# A helical minibinder against MJ0142

The target was MJ0142, a putative toxin from Methanocaldococcus jannaschii.

Target sequence: MRLKIMELRYKRELEKLIEKAEKSLEASENLYNSEFYDFAVSRIYYSMFYCVKALLLTKEINPKKHSGVLKMFAKEFIKTNELDVELFEYINEAYNYRQTADYDATIEIKKEEAEYLLHKGHIFLNKTKKYLISKNILKGENDNTKS

Starting binder, 67 residues: DERREAERLKREVMRLVSAYRRQAKREGRPERETARFLGDILVQLFANPPPPEERSLIARLRRRLRQ

A model of the two together, with the target as the first chain:
């Protein structure tokens, strides 16, 4: 196996995107525990968004806008059966909650809704990392640590 | 109003996508066929330009749910 210049560049950017996804999810957990549910939901959405951007980068696709990200996610990962359509449902739900909270001051995100999305955020990140490990793009945790 | 109706239809499409996915799983339908069908609907729902008519997507999903 030989590392190409293009693959190395994309690998660094991809690892940064996963790090951002991890940090966004960690921030969301802290915000949830502090009862800032609107803010928590926003961070959950961004965690999923960074996950999808990392996935699309493995196919050399870098869409700029949310709609392009979701369209290409469906085309490249859902339609191809590489990832479960359930993951598309999760990021779409998070996006809709974030949009509602940002644009309608009369709507408050409830604890149960934020908790639900936080749980799905962890699933999304874990399945993203498992996919990337299965493609030898990320190192498996079992390779680096014993549980 | 038209924007609100479009959002309502988009939410209905996503509800039906979820319902179909669960039914396909319960019935043991081929995963590759389910992924291709639902993925195509999702690509069309977020297509640019022009977006597919959501009512057409709803009709497609409802037909498959009856089977």
């Amino acid at each position: 196996m030989r590392l190409k210049i293009m693959e190395l560049r994309y690998k660094r950017e991809l690892e940064k995107l996963i790090e951002k996804a991890e940090k966004s999810l960690e921030a969301s957990e802290n915000l949830y525990n502090s009862e800032f549910y609107d803010f928590a939901v926003s961070r959950i959405y961004y965690s999923m968004f960074y996950c999808v951007k990392a996935l699309l980068l493995t196919k050399e696709i870098n869409p700029k806008k949310h709609s392009g990200v979701l369209k290409m996610f469906a085309k490249e990962f859902i339609k191809t059966n590489e990832l479960d359509v359930e993951l598309f449902e999760y990021i779409n739900e998070a996006y809709n909650y974030r949009q509602t909270a940002d644009y309608d001051a009369t709507i408050e995100i409830k604890k149960e809704e934020a908790e639900y999305l936080l749980h799905k955020g962890h699933i999304f990140l874990n399945k993203t990392k498992k996919y990337l490990i299965s493609k030898n793009i990320l190192k498996g945790e079992n390779d680096n640590t014993k549980s | 109003d038209e924007r609100r109706e479009a959002e309502r239809l988009k939410r209905e499409v996503m509800r039906l996508v979820s319902a179909y996915r669960r039914q396909a799983k319960r019935e043991g339908r081929p995963e590759r066929e389910t992924a291709r069908f639902l993925g195509d609907i999702l690509v069309q729902l977020f297509a640019n330009p022009p977006p597919p008519e959501e009512r057409s997507l709803i009709a497609r999903l409802r037909r498959r749910l009856r089977q």

The site was a mostly helical stretch of the target from H66 to N92, combining nonpolar side chains (L70, A74, V85, F88) with lysines (K71, K75, K79) and glutamates (E86, E89). The binder faced it with its first two helices. All complexes were modelled, so structures and binding outcomes alike were predictions, not measurements. Each mutant carried swaps in the binder and was compared with the baseline, the best design up to that point.

## 1. R36Y and L38H

Both swaps lay in helix 2, where R36 grazed target K79 and L38 packed against target V85. Predicted binding was greatly reduced, and the mutant could not be placed reliably. A polar histidine may have suited the valine poorly, although the loss of R36 could also have been responsible.

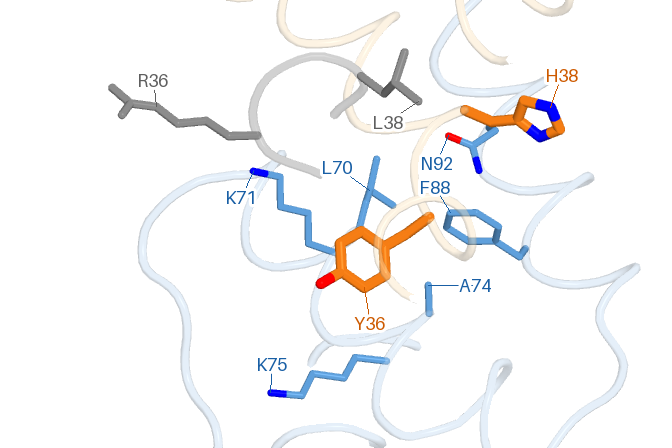
R36Y and L38H near target L70, K71, F88 and N92, with the old binder laid onto the new pose (old side chains gray, new ones orange, target residues blue). Only one of the repeated predictions is pictured each time, with dashes for its possible hydrogen bonds; the text counts only contacts that most of the models share.

## 2. R36W, L42I and V43E

Along helix 2, R36 brushed target K79, L42 rested on target F88, and V43 lay against target A74 and K75. The combination was predicted to be strongly deleterious and gave no dependable binding geometry. Charge introduced at a nonpolar contact was a plausible cause, but the bulky tryptophan and beta-branched isoleucine could not be excluded.

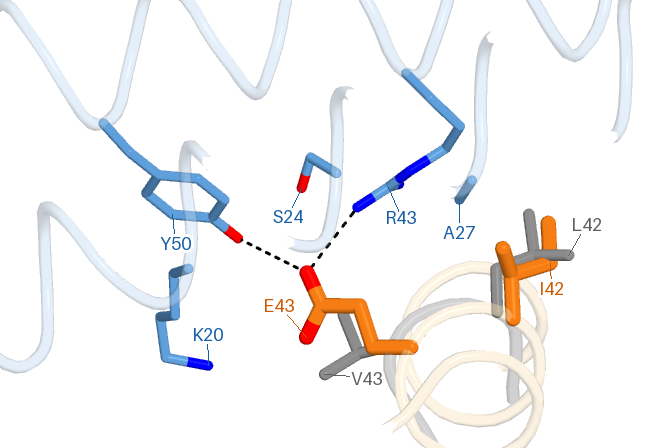
V43E and L42I, with the old binder laid onto the new pose and target K20, S24, A27, R43 and Y50 drawn.

## 3. L38V

This swap shortened the leucine that met target V85. It was computed to be unfavorable. Binder V38 still touched that residue, while R21 gained a salt bridge to target D84 and R36 settled against target K79. These additions apparently did not make up for a smaller side chain filling the space less well.

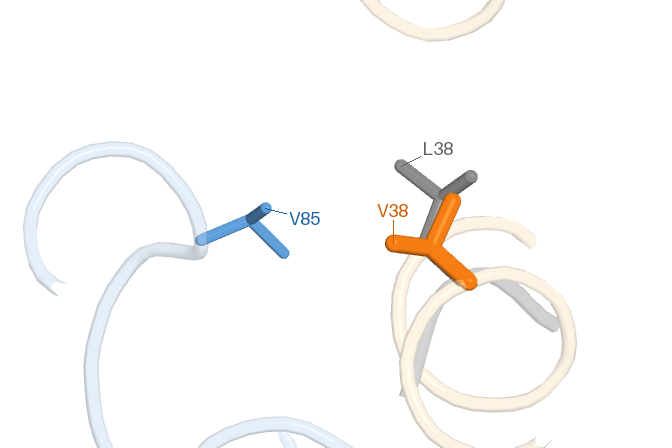
L38V beside target V85.

## 4. A47S

Binder A47, in helix 2, made only glancing contact with target K71. With serine there, predicted binding was improved, and the mutant became the baseline. The contact remained marginal and did not itself explain the gain, though a small hydroxyl group may have suited the neighbourhood of a lysine.

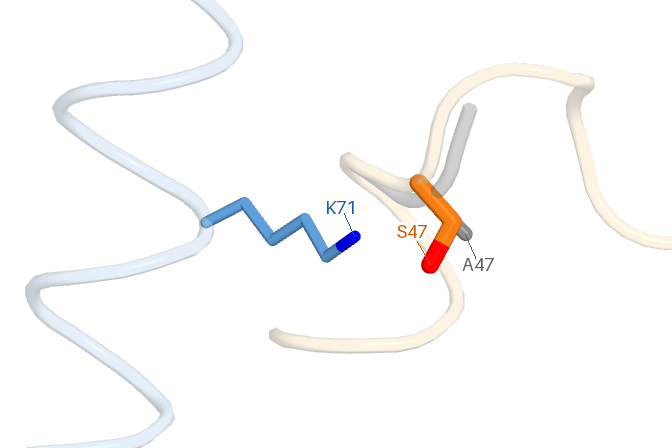
A47S beside target K71.

## 5. S18N

In helix 1, S18 formed a hydrogen bond with target E89. Its replacement by asparagine was predicted to be neutral and was not kept. Binder N18 packed against the glutamate without that bond. Binder F46 gained contact with target S67, but R21 lost its salt bridge to target E86 and its packing against E89, and V43 parted from target K71. Gains and losses may have cancelled.

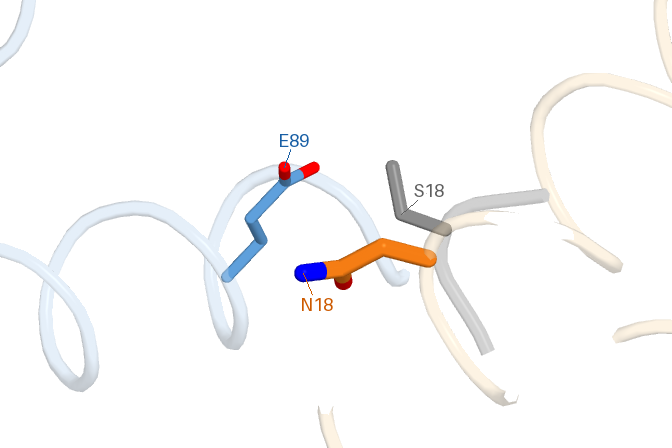
S18N beside target E89.

## 6. R21Y and S47R

Binder R21, in helix 1, lay across target V85 and formed salt bridges with target E86 and E89; binder S47 skimmed target K71. The pair of swaps was computed to be highly unfavorable, leaving the binder's position uncertain. Tyrosine could not supply the charge pairing, and the new arginine may have repelled the lysine. Either could have driven the loss.

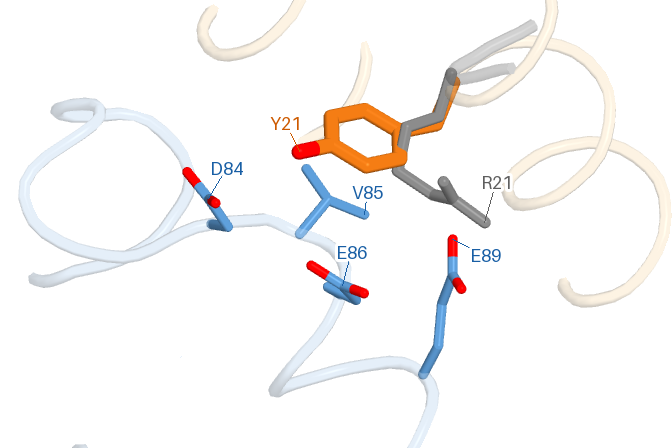
R21Y with target D84, V85, E86 and E89.

## 7. E31P and Q44E

Within helix 2, E31 lightly touched target N81, and Q44 had no lasting contact with the target. Together the swaps were predicted to be beneficial, and both entered the baseline. The contacts stayed as they were and offered no explanation. Proline may have steadied the early part of the helix, or glutamate may have complemented the target's lysines at a distance.

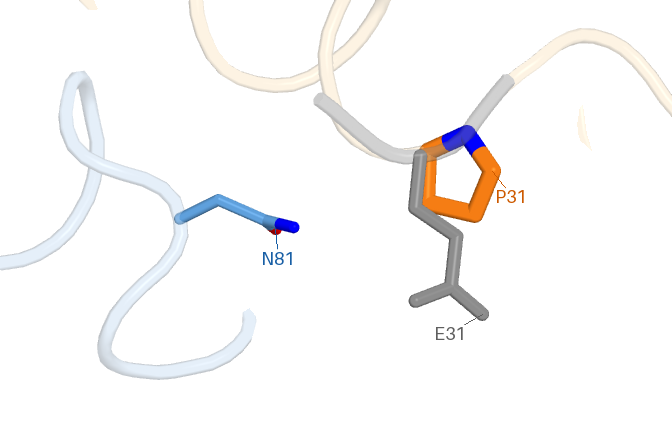
E31P beside target N81.

## 8. F46Y

The ring of F46, in binder helix 2, sat against target L70, K71 and F88. Adding a hydroxyl left predicted binding unchanged, and the baseline stood. Binder Y46 kept the packing and added hydrogen bonds with target N92 and, through the backbone, target S67. The cost of stripping water from the hydroxyl may have offset them.

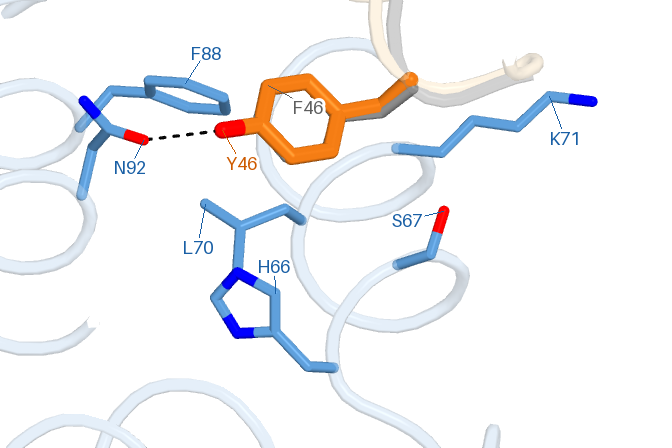
F46Y among target H66, S67, L70, K71, F88 and N92.

## 9. R22K and F46Y

The same swap against target L70, K71 and F88 was paired with one at R22, a helix 1 residue without a stable target partner. This mutant was predicted to be neutral and was set aside. Binder Y46 made the same hydrogen bonds and K22 remained unengaged, suggesting that the conservative exchange added little.

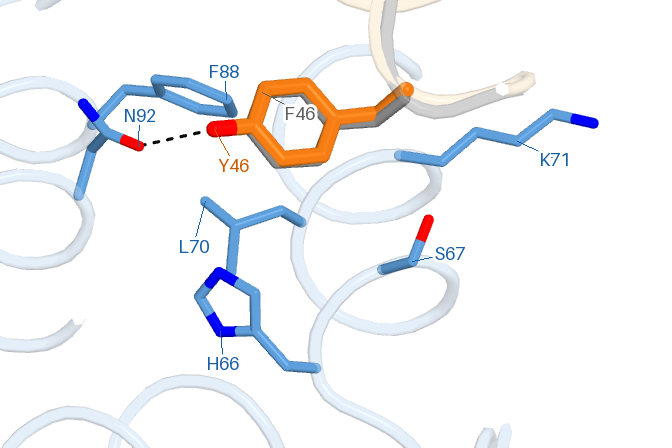
F46Y with target S67, L70, K71, F88 and N92.

## 10. E7R, R21Y and R32S

In helix 1, E7 had no persistent target contact, whereas R21 paired with target E86 and E89. In helix 2, R32 grazed target N81. Predicted binding was sharply reduced, and no trustworthy arrangement emerged. A second large loss involving R21Y pointed to the salt bridges, although neither mutant isolated that swap.

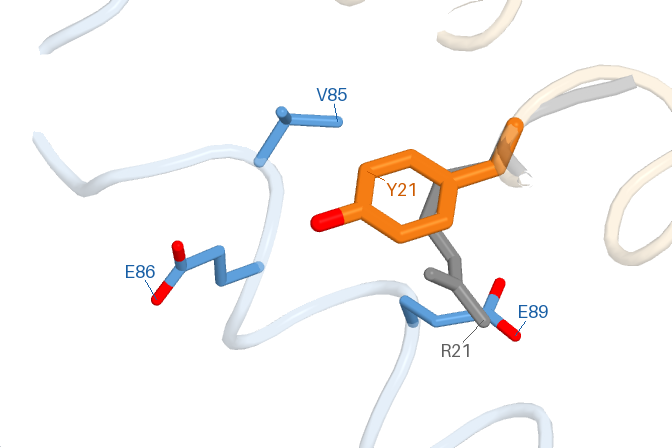
R21Y with target V85, E86 and E89, the old binder laid onto the new pose.

## 11. R36A

This swap trimmed the arginine that just reached target K79. It was predicted to be strongly deleterious. Binder A36 still brushed the lysine, while binder R3 gained a hydrogen bond to target Y103 and binder K25 a salt bridge to target E86. These contacts did not account for the loss.

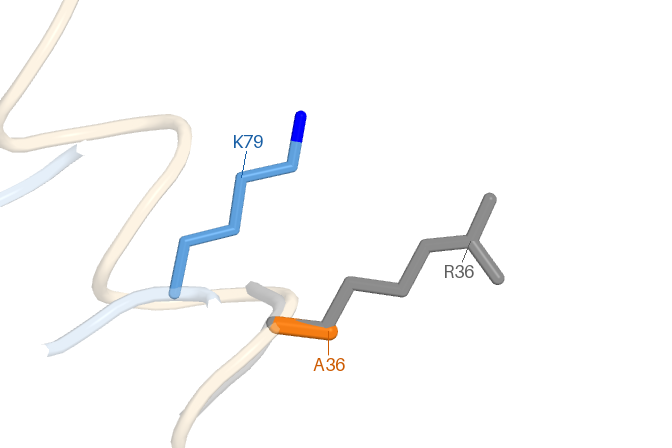
R36A beside target K79.

## 12. R32K, F46Y and E54L

Binder R32 skimmed target N81, F46 rested on target L70, K71 and F88, and E54, in helix 3, had no regular target contact. Predicted binding was slightly improved, and all three swaps were carried forward. Binder Y46 kept that packing, added target S67 and hydrogen-bonded to target N92; binder K32 and L54 gained no contacts. Because F46Y alone had been neutral, the gain could be assigned only to the combination.

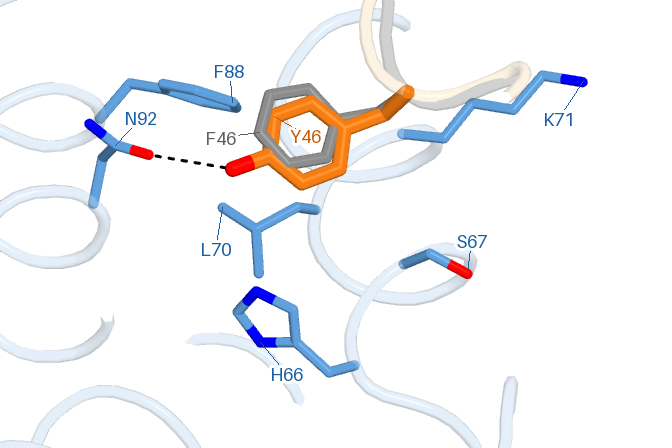
F46Y surrounded by target H66, S67, L70, K71, F88 and N92.

## 13. K10Q, R36K and Y46F

Binder K10, in helix 1, had no settled partner, R36 grazed target K79, and Y46 joined ring packing to a hydrogen bond with target N92. The swaps were computed to be neutral overall and were not adopted. Binder F46 kept the packing without the bond, and K36 brought positive charge close to target K79. Binder M14 lost contact with target N92, and R21 its salt bridge to target E86. The ring again seemed to matter more than its hydroxyl.

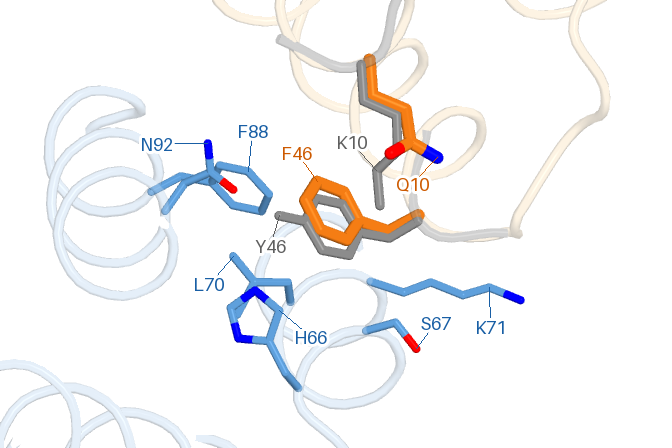
Y46F and K10Q with target S67, L70, K71, F88 and N92.

## 14. R36A and P51L

Binder R36 lay at the edge of target K79, and P51, in helix 3, made no consistent target contact. Predicted binding was unchanged, so the baseline was retained. Neither position gained a contact. The contrast with mutant 11 suggested that P51L or the swaps adopted since had compensated for the missing arginine, but the contacts did not show how.

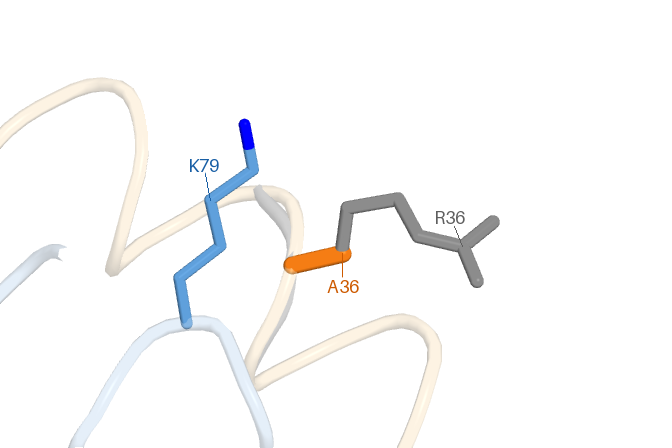
R36A near target K79.

## What the target wants from a binder

The best design was mutant 12, carrying E31P, R32K, Q44E, F46Y, A47S and E54L. Its predicted binding was greatly improved over the start, and its interface was modelled with confidence.

Final binder: DERREAERLKREVMRLVSAYRRQAKREGRPPKETARFLGDILVELYSNPPPPELRSLIARLRRRLRQ

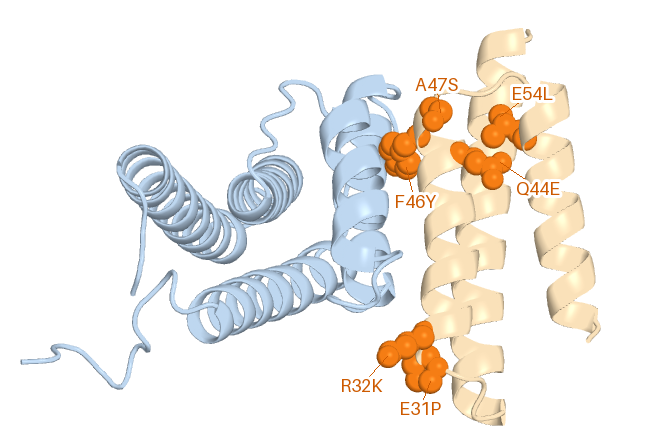
The final complex, with the target pale blue, the binder pale orange and side chains that differ from the start as orange spheres.

The predictions favored a preserved nonpolar core: binder M14 and L42 on target F88, a full-length leucine at 38 on target V85, and V43 against target K71, A74 and K75. At binder position 46, either phenylalanine or tyrosine served to cover target L70, K71 and F88.

Around that core, the favored design had complementary polar groups. Binder R21 paired with target E86 and E89, and binder D40 with target K79. Serine or asparagine at binder position 18 met target E89, and serine at 47 hydrogen-bonded to target K71 in the final model. Some of these roles, including those of binder M14 and D40, were never tested by a swap.

The predictions disfavored shortening binder L38, as well as combinations that replaced R21 or put polar or charged residues at 38 or 43. Alanine at 36 was risky, its effect depending on the rest of the binder. The clearest computed gains came from swaps at or beyond the rim, with the core left intact.